# Shaping a nanobody interface against PemK

The surface that this nanobody covers on PemK, an mRNA interferase from Pseudomonadota, is made of strands, their neighboring loops and a short helical segment. Small side chains, prolines and phenylalanines offer nonpolar contact, while the helix carries charged residues.

Target sequence: MRGDLVTVAMQGDFGKPRPALVIQANQFSEHTSVTVLPVTSTLVAAPLLRITVQPTAENGLQKPSQVMLDKTMTLKREKIGPTFGHIGVDSMVEVERCLAVFLGIAN

Starting nanobody sequence: QLQLVESGGGLVQAGGSMRLSCAASGSVDRDQMGWHRQAPGKQRELVAAIFNDETNYDDSVKGRFTISRDNTKNTVYLQMNSLKVEDTAVYYCARTANPTREEPDYWGQGTQVTVSS

In silico complex, binder last:
């Protein structure tokens, strides 16, 4: 579902699973692919390209992490691993706003 | 609850081969599965992991150990070749559902592997 934090494999990580945020609208939940944003614990100062999310019980993150707005990925649904958490509403609103700016949809 | 049961351990001479099996009580085909080992007096360490047919190995076992799985049997394997005395340990099968955690969330009971010189 949209807002879920899921496990994915990224090329070059030698099969090591990485967290990603599902941004695909729920009306497309039966589509053969899933669009996600990668999540990293390597923090950088890039406020328009990175949204920092603090760990909570609900989101399942273990340390401060950033959603990478400039690294959108679409993966086959069969490549999506377990859901381990769900992003908070306030963080998702921020992701949505900044993603719209990045994509040139909003100012 | 998911259950993981290891088998295939035992005594083997150095240079020999052994295959460990980990039977899961349910589907694990989309999970990260791994083998860890704990030598006497040492901390448990990751040996090999598999996720979406991608594999990862500790440097000490690369080229000697191979992780694989059979999703029709819900079973994960560790093929161990060219065994060394320092490979002696209890080997645990483990499942990881949260990639941001440092430890797996499900563990088997372990199977002893003893490599004699």
């Amino acid at each position: 579902m949209r807002g879920d934090l899921v496990t994915v494999a990224m090329q070059g990580d030698f099969g090591k699973p990485r967290p990603a945020l599902v941004i695909q609208a729920n009306q497309f939940s039966e589509h053969t692919s899933v669009t996600v944003l990668p999540v990293t614990s390597t923090l950088v100062a890039a406020p328009l390209l990175r949204i920092t999310v603090q760990p909570t019980a609900e989101n399942g993150l273990q340390k401060p992490s950033q959603v990478m707005l400039d690294k959108t990925m679409t993966l086959k649904r069969e490549k999506i691993g377990p859901t381990f958490g769900h992003i908070g509403v306030d963080s998702m609103v921020e992701v949505e706003r900044c993603l719209a700016v990045f994509l040139g949809i909003a100012n | 609850q998911l259950q993981l049961v290891e088998s295939g351990g035992g005594l083997v001479q150095a240079g020999g081969s052994m295959r460990l099996s980990c039977a899961a009580s349910g589907s694990v085909d989309r999970d990260q599965m791994g083998w860890h080992r704990q030598a006497p007096g040492k901390q448990r360490e990751l040996v090999a992991a598999i996720f979406n047919d991608e594999t990862n190995y500790d440097d000490s076992v690369k080229g000697r150990f191979t992780i694989s799985r059979d999703n029709t049997k819900n079973t994960v394997y560790l093929q161990m070749n060219s065994l060394k005395v320092e490979d002696t340990a209890v080997y645990y099968c483990a499942r990881t559902a949260n990639p941001t955690r440092e430890e797996p969330d499900y563990w088997g009971q372990g199977t002893q592997v003893t490599v004699s010189s």

All structures here are computed, so every effect on binding is a prediction and not a measurement. Residues are numbered sequentially along each chain, without an antibody numbering scheme. Each mutant is compared with the parent sequence, meaning the best design up to that point.

## CDR1 and CDR2 against the strand and helix

The first mutant combines F51→L in CDR2 with R101→K in CDR3. In the parent sequence, F51 lies against target T7, V8, A9, P17 and G81, and R101 rests on target Q62. The pair is predicted to be harmful. The model finds no reliable placement for this nanobody, so there are no new contacts to inspect. Leucine may cover the patch less well than an aromatic ring, but either mutation could be responsible.

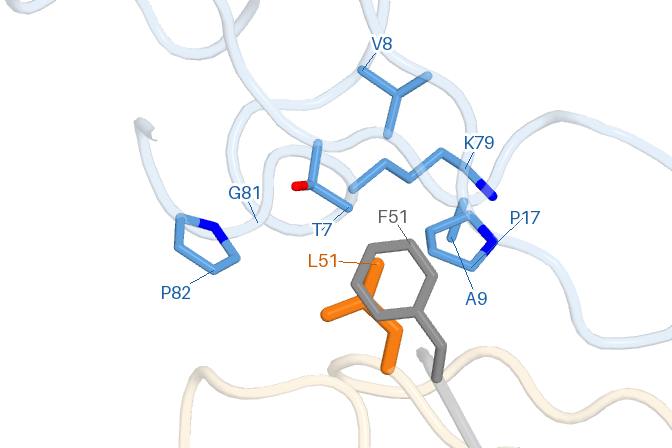
F51→L is shown near target T7, V8, A9, P17 and G81, with the old side chain gray, the new one orange and target residues blue. These views use one predicted model apiece and draw its polar contacts as dashes; only those that persist from model to model count as bonds in the text.

R30→I changes a CDR1 arginine that contacts target E78 and hydrogen bonds to the backbone of target I80. By the model, this mutant is less likely to bind, and its position on PemK is uncertain. An isoleucine side chain can neither donate that hydrogen bond nor complement the glutamate's charge, which may account for the loss.

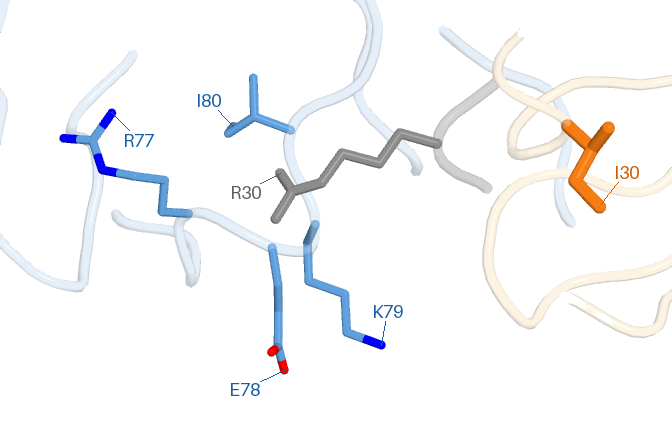
R30→I, laid onto the earlier design's pose, is shown beside target R77, E78, K79 and I80.

Also in CDR1, Q32→F replaces a glutamine that lies against target P17. The result is a predicted gain, and F32 enters the parent sequence. The ring keeps P17 and extends to target T7, V8 and A9. Binder F51 gives up T7, V8 and P17 and meets target K79, which also forms a salt bridge with binder E54. A broad nonpolar ring probably suits this patch of small side chains better than an amide does, and the rearranged CDR2 contacts may add to the benefit.

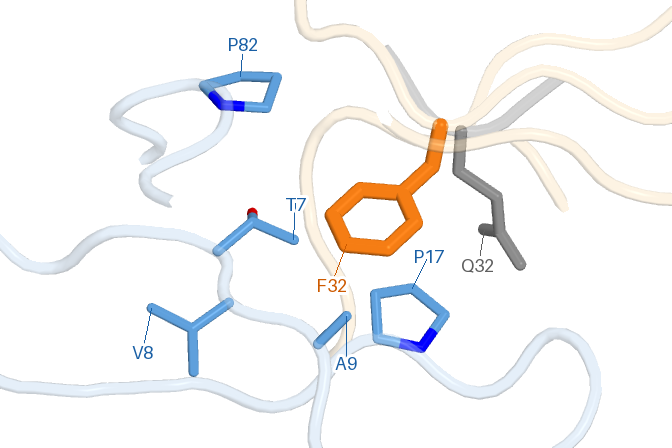
Q32→F is shown with target T7, V8, A9, P17 and P82.

## CDR3 and CDR1 around target F84, P82 and P17

In CDR3, N98→Y alters an asparagine that hydrogen bonds to the backbone of target G60 and sits against target F84. A large predicted loss follows, and the model cannot settle on a bound arrangement. The much bigger tyrosine probably cannot reproduce the short polar link to G60.

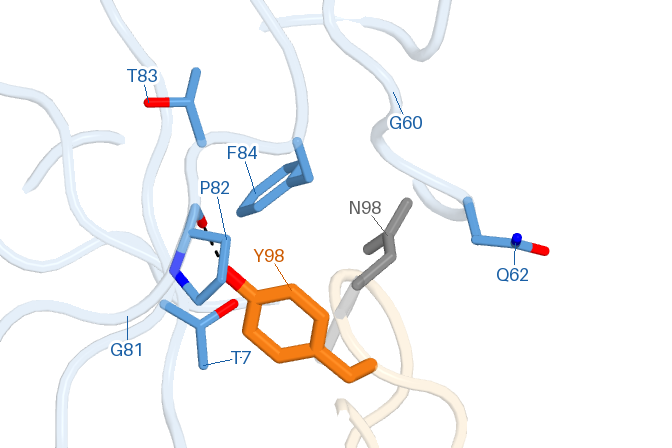
N98→Y is shown among target T7, G60, Q62, P82 and F84.

F32→V puts a small branched side chain in place of the binder ring that spans target T7, V8, A9 and P17. The mutation is predicted to be harmful. Valine reaches only P17. Binder F51 returns to T7 and V8 and leaves target K79, and the salt bridge from binder E54 disappears. The contacts resemble those of the starting design, which suggests that the ring at position 32 frees CDR2 to engage the helix.

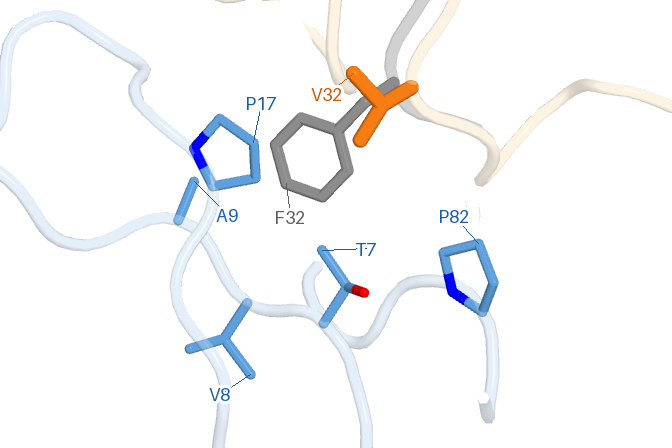
F32→V is shown with target T7, V8, A9, P17 and P82.

The mutation R95→K exchanges one positive residue for another at a CDR3 position that only grazes target P82. It is predicted to be harmless but brings no gain, so R95 stays. The lysine makes no lasting contact with PemK, and there is probably little interaction here to lose.

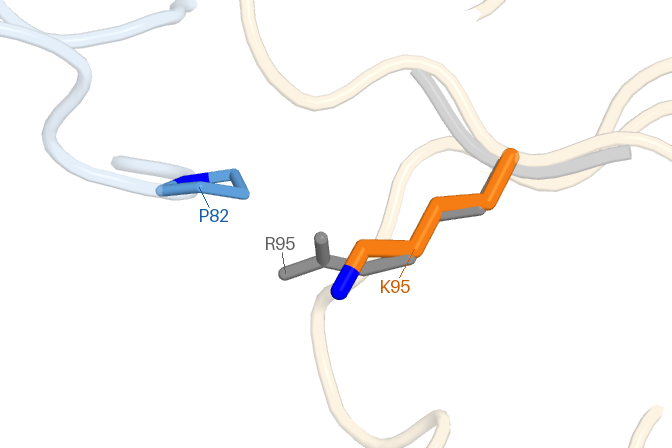
R95→K is shown beside target P82.

A97→I enlarges a CDR3 residue that touches target P82 and uses its backbone to hydrogen bond with target T7. The model makes this mutant more likely to bind, and it becomes the parent sequence. Isoleucine keeps the same hydrogen bond and the same partners, so the contacts alone do not explain the gain. Its larger nonpolar surface may fit more closely against the proline ring.

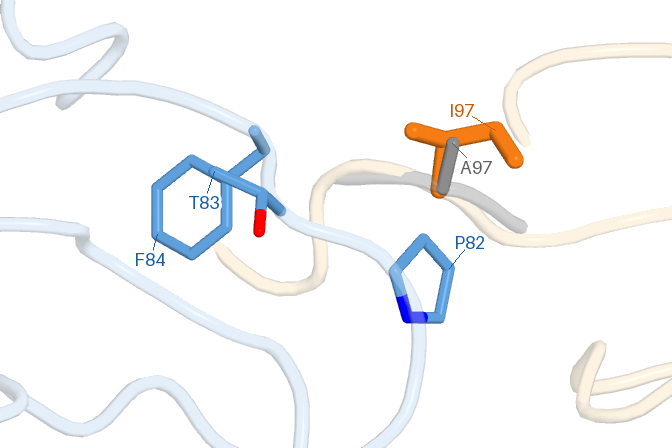
A97→I is shown with target P82, T83 and F84.

With I97 in place, F32→I substitutes an aliphatic side chain for the ring covering target T7, V8, A9 and P17. The predicted loss is large. Isoleucine holds T7 and P17 but misses V8 and A9. Taken with valine, this suggests that the site needs the reach and flatness of a ring as well as hydrophobicity. The contacts do not show why isoleucine costs more than valine, and the two mutants have different parents.

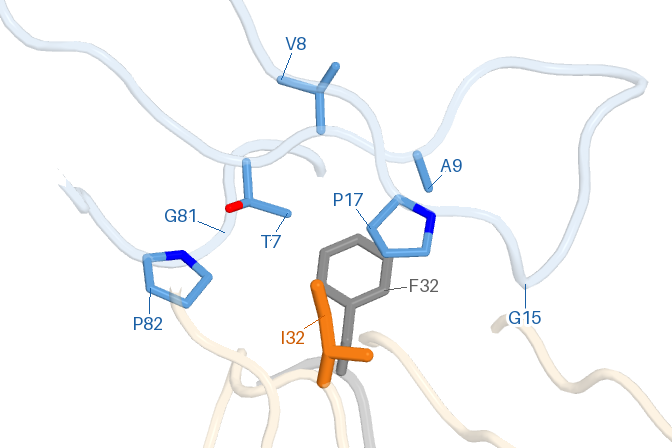
F32→I is shown near target T7, V8, A9, G15, P17 and P82.

## CDR2 and CDR1 between target F14 and the helix

E54→D and N56→D come together in CDR2, where E54 forms the salt bridge with target K79 and N56 leans on target F14. The pair is predicted to be helpful, and both mutations are carried forward. D54 retains the salt bridge and adds contact with F14, while D56 still touches that ring. The shorter acid at position 54 may fit better between its partners, although the gain cannot be assigned to either mutation alone.

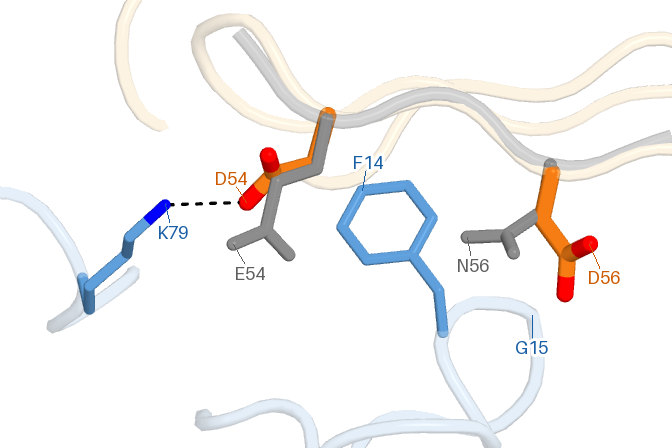
E54→D and N56→D are shown with target F14, G15 and K79.

A CDR1 mutant pairs R30→T with F32→Y. In the current parent sequence, R30 only brushes target G81 and P82, whereas F32 covers target T7, V8, A9, P17 and P82. Binding is less likely, by the model. T30 makes glancing contacts, and Y32 lies on target G15 and P17, away from the strand. Binder F51 takes up V8 and A9, and binder T100 loses a hydrogen bond to the backbone of target Q62. The tyrosine hydroxyl may be hard to accommodate where phenylalanine sits, but the loss of arginine could also contribute.

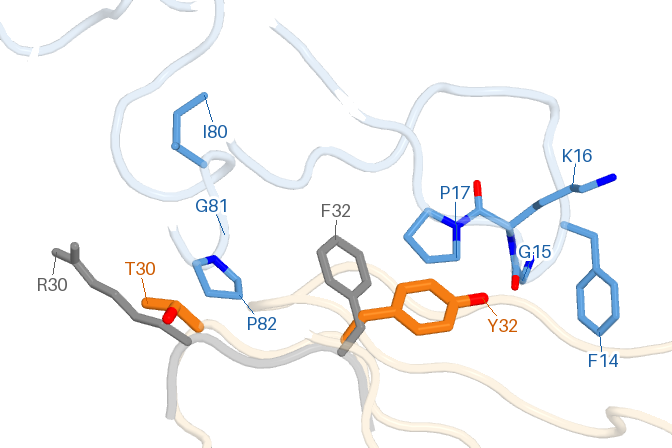
R30→T and F32→Y are shown near target G15, P17, I80, G81 and P82.

N52→V replaces a CDR2 asparagine that, in this parent, just reaches target E78. The prediction is essentially unchanged, and N52 is retained. Valine touches E78 just as lightly, while binder F32 loses its contact with target P82. So marginal a position seems able to accept either a polar or a nonpolar side chain of this size.

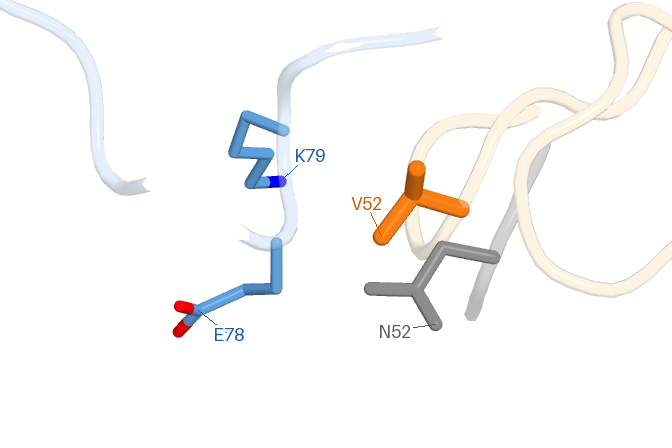
N52→V is shown beside target E78 and K79.

F51→T exchanges the CDR2 ring, now resting on target K79 and G81, for a small polar side chain. This is predicted to be very harmful. Threonine scarcely reaches target A9, and binder F32 leaves target T7, V8 and P82 while picking up G15. New contacts from binder N52 to target E78 and from binder D58 to target F14 do not make up the difference. The bulk of F51 probably both covers the target and helps to position F32.

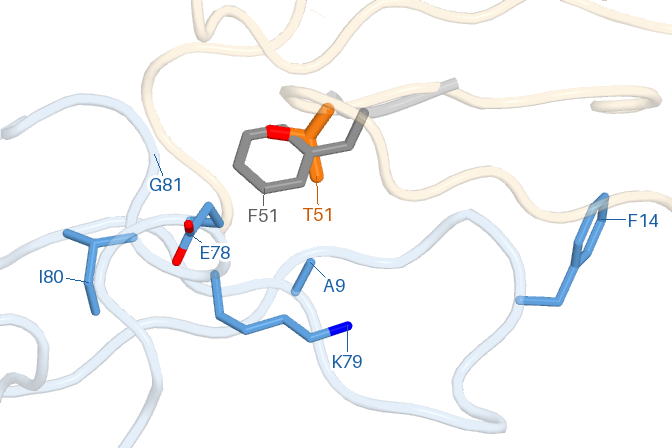
F51→T is shown among target A9, F14, E78, K79 and G81.

## CDR3 and CDR1 along the target's prolines

P99→Q alters a CDR3 proline nestled among target T7, P17, R18, P19 and F84. The mutant is far less likely to bind, by the model, and yields no trustworthy complex. A flexible, polar glutamine is probably a poor match for this largely nonpolar hollow, and it removes the restraint that proline places on the loop.

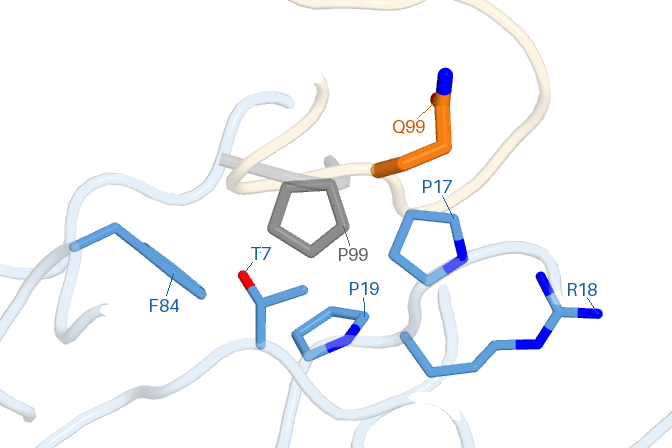
P99→Q is shown with target T7, P17, R18, P19 and F84.

D31→N removes the negative charge from a CDR1 residue in faint contact with target P82. The mutation is predicted to be helpful and joins the parent sequence. N31 touches P82 just as faintly, and the only new feature is that binder D56 lies near target D13, a pairing of like charges. These contacts do not explain the gain.

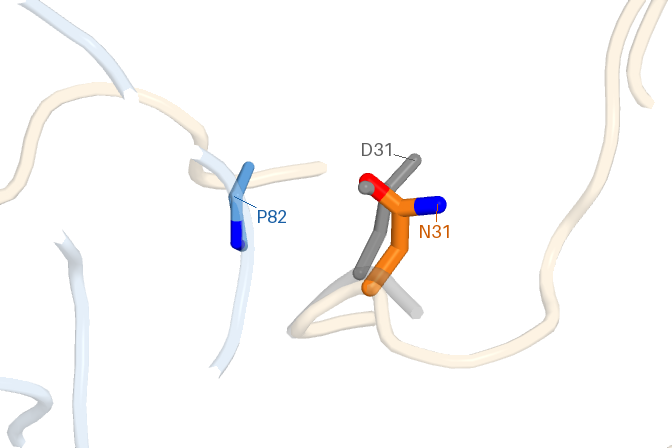
D31→N is shown beside target P82.

P99→I places a branched hydrocarbon where the binder's proline meets target T7, P17, R18, P19 and F84. The outcome is a predicted loss. Isoleucine keeps all these partners except F84, and its backbone gains a hydrogen bond to T7. Elsewhere, binder T100 loses both its hydrogen bond and its packing with target Q62, framework L46 leaves target G15, and binder F51 gains target A9. Nonpolar character may be why isoleucine does less harm than glutamine, but proline's shape seems to seat the loop better than either.

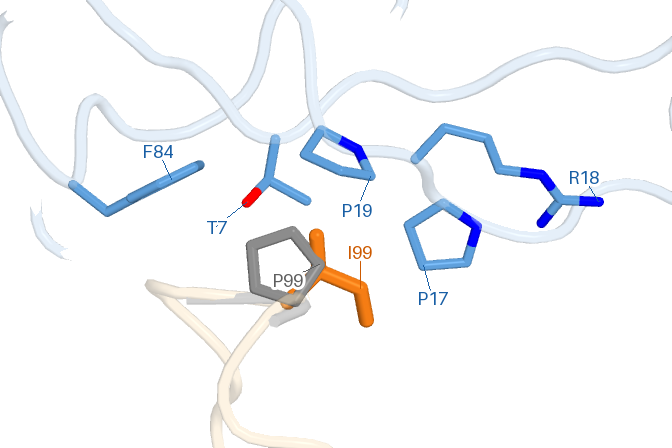
P99→I is shown with target T7, P17, R18, P19 and F84.

N98→F introduces a ring at the CDR3 asparagine that bonds to the backbone of target G60 and contacts target F84. The model predicts a large loss. F98 still meets F84 but cannot make the hydrogen bond, and its neighbors suffer too: I97 loses target P82, and T100 loses F84. As with tyrosine, the likely cause is too much bulk in a place suited to a small polar group.

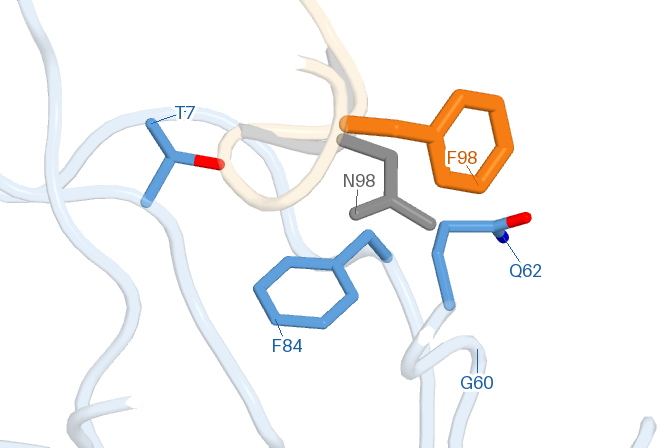
N98→F is shown near target T7, G60, Q62 and F84.

## The interface as a whole

The best design of the series carries D31→N, Q32→F, E54→D, N56→D and A97→I. By the model, it is far more likely to bind than the starting nanobody.

Final sequence: QLQLVESGGGLVQAGGSMRLSCAASGSVDRNFMGWHRQAPGKQRELVAAIFNDDTDYDDSVKGRFTISRDNTKNTVYLQMNSLKVEDTAVYYCARTINPTREEPDYWGQGTQVTVSS

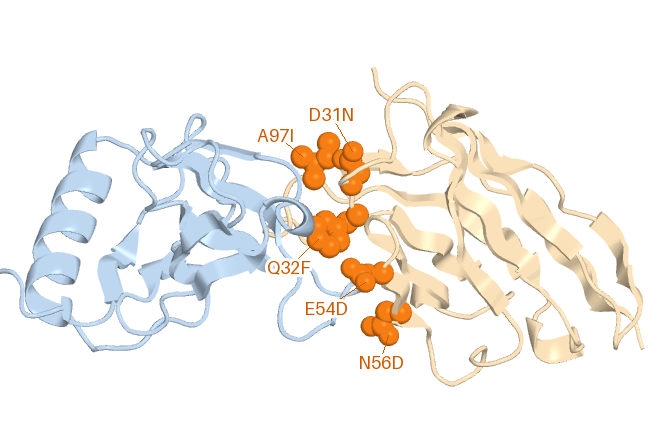
The final complex is shown with the target pale blue, the binder pale orange and the side chains that differ from the start as orange spheres.

The predictions favor phenylalanine at binder position 32, over target T7, V8, A9, P17 and P82, and another at position 51, against target K79 and G81. In CDR3 they favor isoleucine at 97 beside target P82, a compact asparagine at 98 bonded to the backbone of target G60, and proline at 99 among target P17, P19 and F84. Aspartates at binder positions 54 and 56 are favored as a pair, with D54 bridging to target K79, and asparagine is preferred to aspartate at 31.

Binder positions 52 and 95 tolerate the substitutions tried. The changes to avoid, on these predictions, are branched aliphatic residues at 32, a small polar residue at 51, aromatic rings at 98, glutamine or isoleucine at 99, and isoleucine in place of the arginine at 30.